The target is a sulfur transfer protein involved in thiamine biosynthesis, from Methanolobus.

Target sequence: MTITLDIELINSDLSNKKLTVPVDTTYENVLDILGINQETVLLLKDKKAVPIDGIAVPGNLTIMCIASQG

Starting nanobody, numbered sequentially along the chain: QVQLQESGGGLVQAGGSLRLSCAASGRTDNIAIMGWYRQAPGKEREFVATIGIAGNATYADSVKGRFTISRDNAKNTVYLQMNSLKPEDTAVYYCAAFDRSDTEYNILTGGTAYWGQGTQVTVSS

Folding the sequences together gives this model.
């Protein structure tokens, strides 16, 4: 069983992503799959912050890069 | 652009162990996730395990508790420790690597990944 995430990245040099992963994948794992350091981003679902240890739900996810890499 | 080289396959009796290695070379700067997939004769290729740069691993249900994926980022190498092997683990095992700049990822199928040539694992009863 899989879910699909449509990922918008804000303030990042990465393009937006479409990611298909197993069910029960956490947002922490999603970030690791994308090679994103979880300490440098904020995750938003339906305009609300979500915890990185939460199980990802299908659909849109916004990853907002909050650490400038100068 | 990325080349993957697997090693460590072979013939082993049921209950035994093997350790697979896969080294990535070439343009490795953007490799985020690496993993293992396998294909038995007459079957579709199936997901086995993946591991990200931070070490978060994901496993297929059929291998949980028996297989351990690990990664040495300095060497761009991923390992698969396979314990308690069963005849149904017999397959060609493929290493895969995913580029973080790609716009689409499918972890279950390995779509858009770079692939190695595969290494045969045969488990006799």
């Amino acid at each position: 069983m899989t879910i699909t995430l449509d990922i918008e990245l804000i303030n990042s040099d990465l393009s937006n992503k479409k990611l298909t992963v197993p069910v029960d994948t956490t947002y922490e794992n999603v970030l690791d799959i994308l090679g994103i350091n979880q300490e440098t981003v904020l995750l938003l679902k339906d305009k609300k912050a979500v915890p990185i240890d939460g199980i990802a739900v299908p659909g849109n996810l916004t990853i907002m890069c909050i650490a400038s890499q100068g | 652009q990325v080349q993957l080289q697997e090693s460590g396959g072979g013939l082993v009796q049921a209950g035994g162990s093997l350790r697979l290695s896969c080294a990535a070379s070439g343009r490795t700067d953007n490799i985020a996730i690496m993993g293992w997939y396998r294909q038995a004769p007459g079957k579709e290729r199936e997901f086995v395990a993946t591991i990200g740069i931070a070490g978060n691993a994901t496993y297929a249900d059929s291998v949980k508790g028996r297989f351990t994926i690990s990664r040495d980022n300095a060497k761009n190498t991923v390992y698969l420790q396979m314990n308690s092997l069963k005849p149904e683990d017999t397959a060609v095992y493929y290493c895969a690597a995913f580029d973080r700049s790609d716009t689409e990822y499918n972890i279950l199928t390995g779509g858009t990944a770079y692939w190695g040539q595969g290494t045969q694992v045969t488990v006799s009863s």

All structures and outcomes here come from comparing computed models of the interface, not from measurement.

What does D102A, which removes a negative charge from the binder's CDR3, do to the starting design?

Result: It is predicted to be harmless but no gain, so the start remains the working design. Aspartate and alanine both hydrogen-bond to target K17 through their backbone, which probably makes the side chain dispensable.

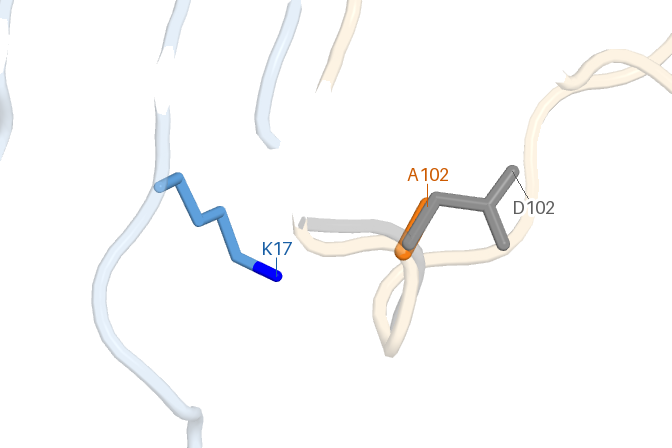
D102A beside target K17, with the old side chain gray, the new one orange and the target blue. Each close-up shows one of several predicted models, with close polar atoms joined by dashes; the description keeps to bonds found in a majority of the models.

What if Y105K replaces a CDR3 tyrosine with lysine?

Result: The variant is predicted to bind far worse and is dropped. Y105 rests against target K17, L19 and L34 while its backbone pairs with K18 and T20. With lysine, the binder cannot be reliably placed, plausibly because a charge is costly beside two leucines.

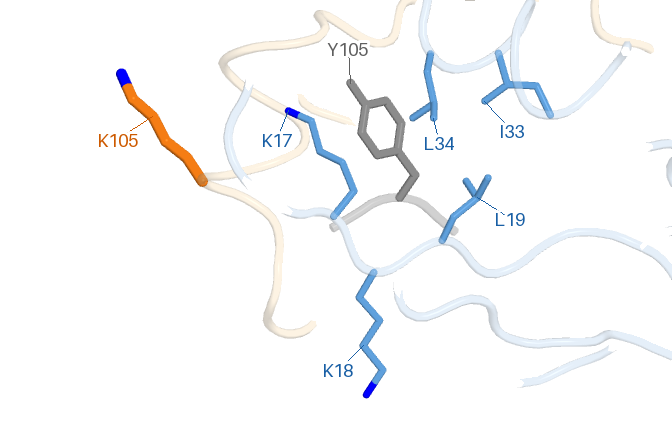
Y105K overlaid on the earlier pose, with target K17, K18, L19, I33 and L34.

How does glutamate fare there, with Y105E joined by G55A in CDR2?

Result: The pair is predicted to be very harmful. No dependable complex emerges, so the fate of G55's backbone bond to target D32 is unknown. The lysine trial casts suspicion on a charge at 105, but the two mutations are not separated.

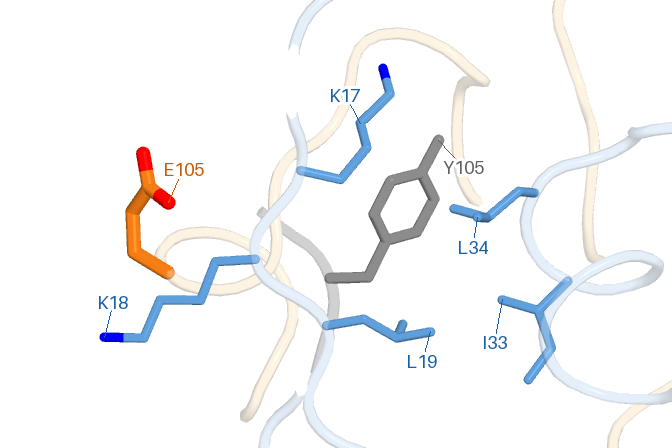
Y105E overlaid on the earlier pose, with target K17, K18, L19, I33 and L34.

Does reversing a charge with D102K matter?

Result: Predicted binding is about the same, and D102 stays. The backbone bond to target K17 survives even with lysine near lysine, suggesting that charge counts for little here.

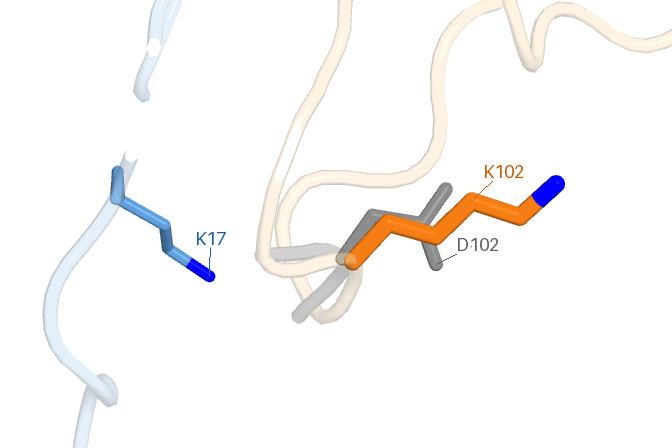
D102K beside target K17.

What happens when E104Y puts an aromatic ring into CDR3?

Result: This design is predicted to bind far worse. E104 lies against target K18, where opposite charges may attract. Tyrosine removes the charge and adds bulk, but its modelled placement is too uncertain to tell which matters.

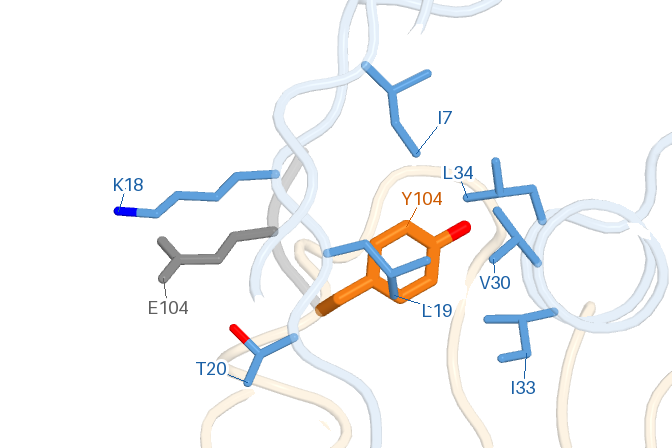
E104Y overlaid on the earlier pose, among target residues including K18, L19 and T20.

And what does a tyrosine do in CDR2, as N56Y?

Result: It is predicted to be helpful and enters the working design. N56 touches only target D32, bonding through both side chain and backbone. Tyrosine gives up the side-chain bond, keeps the backbone one and spreads across E28, N29 and D32. Covering more of this helix probably outweighs the lost bond.

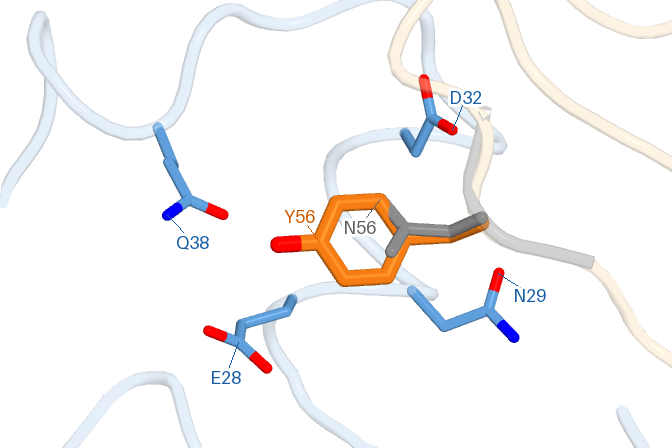
N56Y with target E28, N29, D32 and Q38.

What follows from G52K, a few residues away in CDR2?

Result: The variant is predicted to bind far worse, so glycine stays. G52 only grazes target D32, and although lysine might seem a natural partner for that acid, no convincing complex forms. The loop may lack room for a long side chain or need glycine's flexibility.

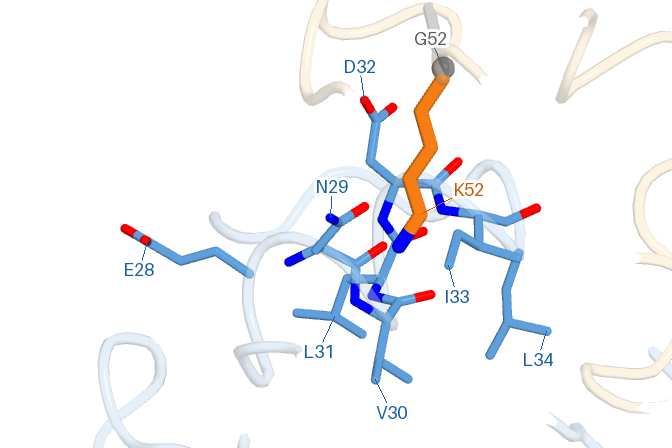
G52K overlaid on the earlier pose, with target E28 through L34.

How does the larger ring of Y105W compare with tyrosine?

Result: It is predicted to be harmful and is not kept. Backbone pairing with target K18 and T20 holds, as does contact with L19 and L34, while the ring trades K17 for target I33. Tryptophan may simply be too bulky to sit comfortably.

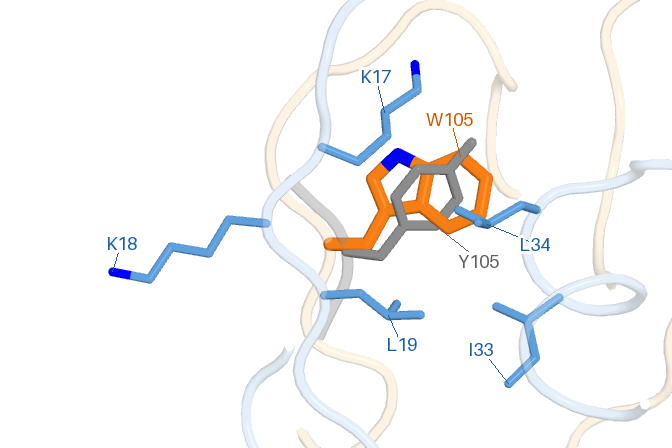
Y105W with target K17, K18, L19, I33 and L34.

What comes of shortening a CDR3 leucine with L108A?

Result: The design is predicted to bind worse, and leucine stays. L108 nestles against target T2, V21 and P22, whereas alanine just brushes T2 and T20. Lost hydrophobic contact is the likely cost.

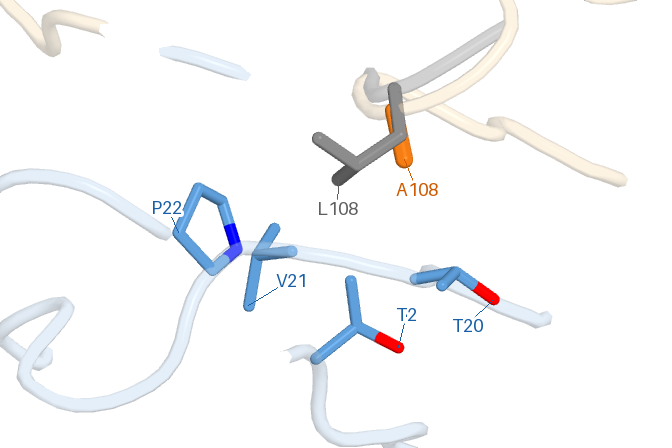
L108A with target T2, T20, V21 and P22.

What if Y56N restores the CDR2 asparagine while I107R puts arginine into CDR3?

Result: Together they are predicted to be very harmful, and both are discarded. In the working design, Y56 covers the target helix, and I107 touches target I33 and pairs with the T20 backbone. The variant has no trustworthy placement. Since the start docks with N56, arginine at a hydrophobic contact is the likelier main cause.

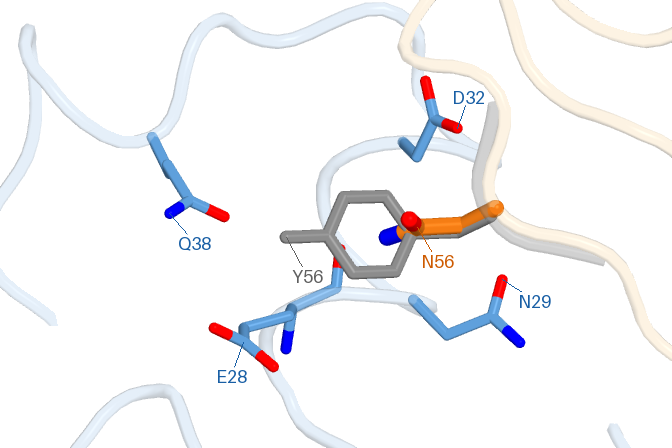
Y56N overlaid on the earlier pose, with target E28, N29, D32 and Q38.

How does CDR3 respond to the added acid of N106E?

Result: The variant is predicted to bind far worse and is set aside. N106 sits against target T20, which glutamate hardly reaches, and binder L108 also loses contact with target V21. The loop may shift, though these small changes do not fully explain so large a drop.

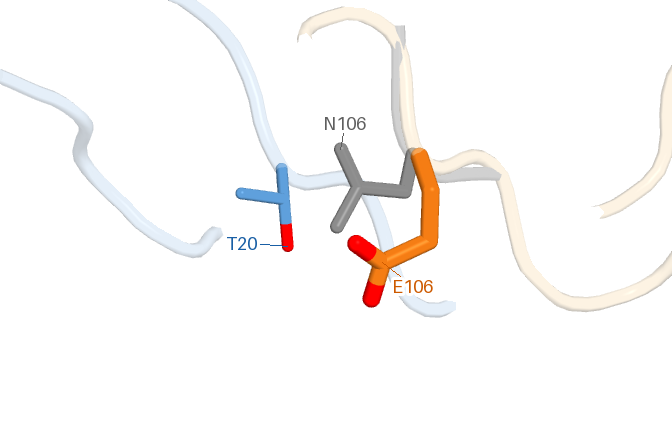
N106E beside target T20.

What does Y105I do by exchanging the ring for a branched side chain?

Result: It is predicted to bind better, and I105 joins Y56 in the working design. Isoleucine keeps the backbone bonds to target K18 and T20, but its packing narrows from K17, L19 and L34 to L19 alone. Elsewhere, binder Y56 gains a hydrogen bond to target E28, and binder R100 gains one to the backbone of target L34. Beta-branched residues favor extended chains, so isoleucine may steady the pairing with the target strand.

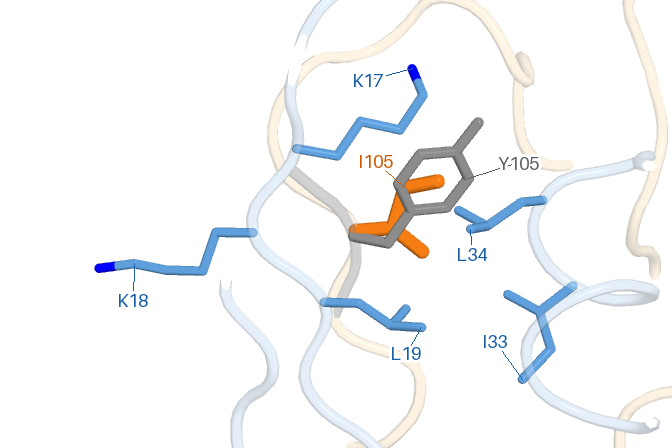
Y105I with target K17, K18, L19, I33 and L34.

Does a neutral polar residue, D102T, make a difference on this background?

Result: It is predicted to be neutral and is not adopted. The backbone bond to target K17 again persists. Binder R100 loses its bond to target L34 at no evident cost.

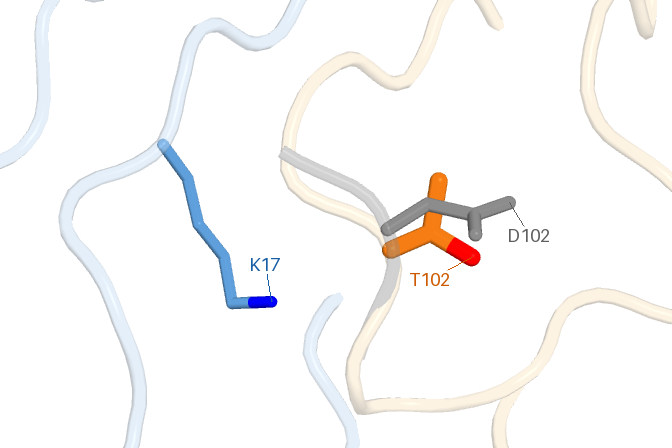
D102T beside target K17.

What about adding a charge next door with S101D?

Result: Predicted binding hardly moves, so serine stays. Both residues only skim target L14 and K17, apparently too loosely for the charge to help. The bond from binder R100 to target L34 is again absent.

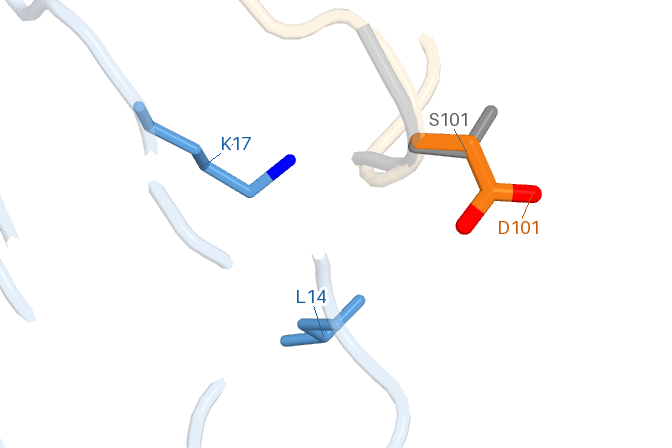
S101D with target L14 and K17.

What is the effect of trimming a CDR2 side chain with I53A?

Result: The mutation is predicted to be harmless, and the working design stands. Position 53 bonds to target D32 through its backbone, which alanine supplies equally well. Binder R100 lets go of target L34 here too, suggesting that this bond is marginal.

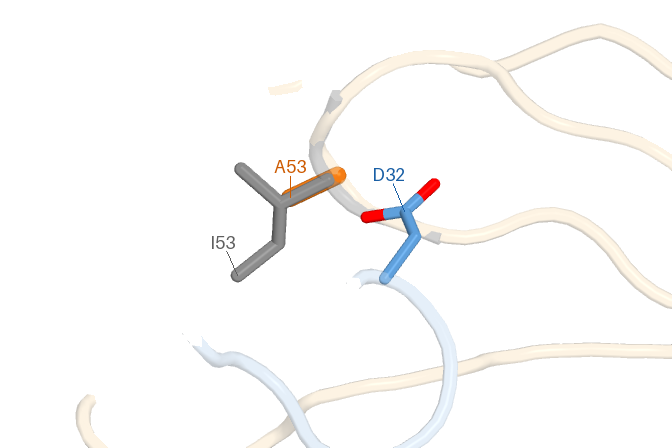
I53A beside target D32.

Does removing one carbon with I105V change anything?

Result: The variant is predicted to bind about as well, and isoleucine is retained. Valine preserves the pairing with target K18 and T20 and the contact with L19, though binder R100 loses its bond to target L34. This fits a preference for compact, beta-branched side chains.

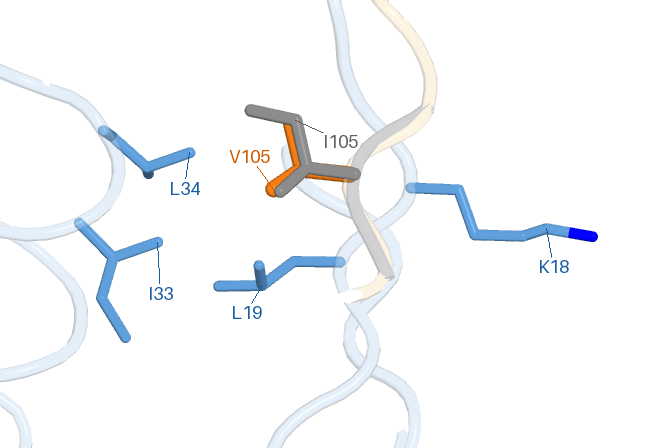
I105V with target K18, L19, I33 and L34.

What happens when A54Y in CDR2 comes with I107N in CDR3?

Result: The combination is predicted to bind far worse and is rejected. Y54 keeps the backbone bond to target D32 and adds packing against D32, I36 and N37. N107 still pairs with target T20 but meets V21 in place of target I33, and binder Y56 loses its bond to target E28. Losing a hydrophobic residue at 107 would fit the arginine trial, but neither mutation is tested alone.

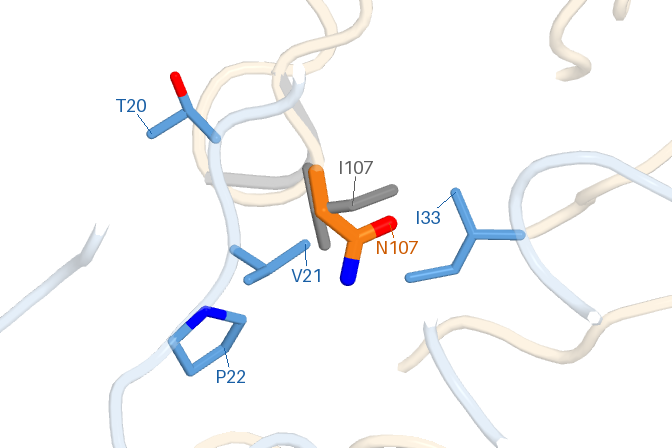
I107N with target T20, V21, P22 and I33.

How do I33A in the binder's CDR1 and L108I in CDR3 act together?

Result: The pair is predicted to be helpful and is carried forward. Binder A33 still touches target I33, and I108 keeps target T2 and P22 while leaving V21. The bonds from binder Y56 to target E28 and from binder R100 to target L34 disappear. These contacts do not explain the gain, and neither mutation can take sole credit.

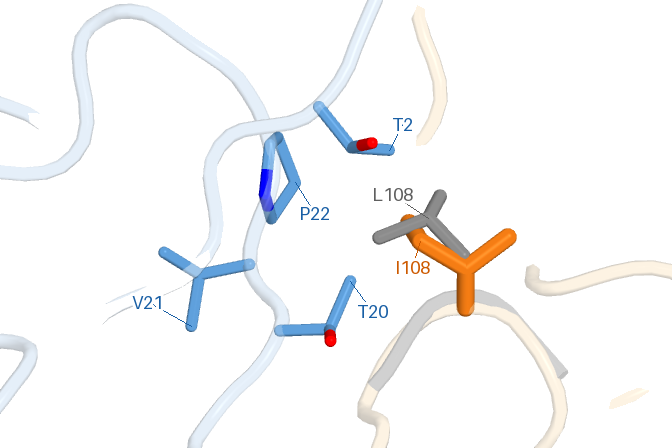
L108I with target T2, T20, V21 and P22.

The top-ranked design of the series carries I33A, N56Y, Y105I and L108I, and is predicted to bind far better than the start, with a confidently modelled interface.

Its sequence: QVQLQESGGGLVQAGGSLRLSCAASGRTDNIAAMGWYRQAPGKEREFVATIGIAGYATYADSVKGRFTISRDNAKNTVYLQMNSLKPEDTAVYYCAAFDRSDTEINIITGGTAYWGQGTQVTVSS

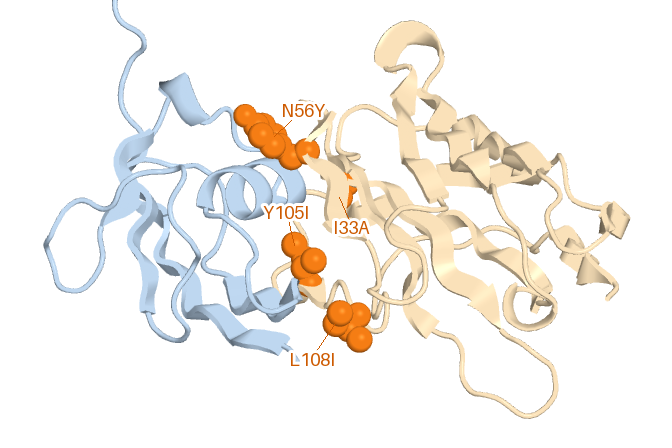
The whole final complex, with the target pale blue, the binder pale orange and side chains that differ from the start as orange spheres.

Against this target, the predictions favor a CDR3 whose backbone at 103, 105 and 107 pairs with the target strand at K18 and T20. Binder position 105 does best with isoleucine or valine against target L19. Position 108 suits leucine or isoleucine against target T2 and P22, and 107 appears to want a hydrophobic side chain against target I33, though that evidence comes from paired mutations. Binder E104 and N106 are best retained.

In CDR2, the predictions favor backbone bonds from positions 53 to 56 to target D32, with a tyrosine at 56 lying along the target helix. Binder positions 53, 101 and 102 tolerate the substitutions tried. The changes to avoid are a charge or tryptophan at 105, lysine at 52, tyrosine at 104, glutamate at 106, alanine at 108 and, probably, a polar or charged residue at 107.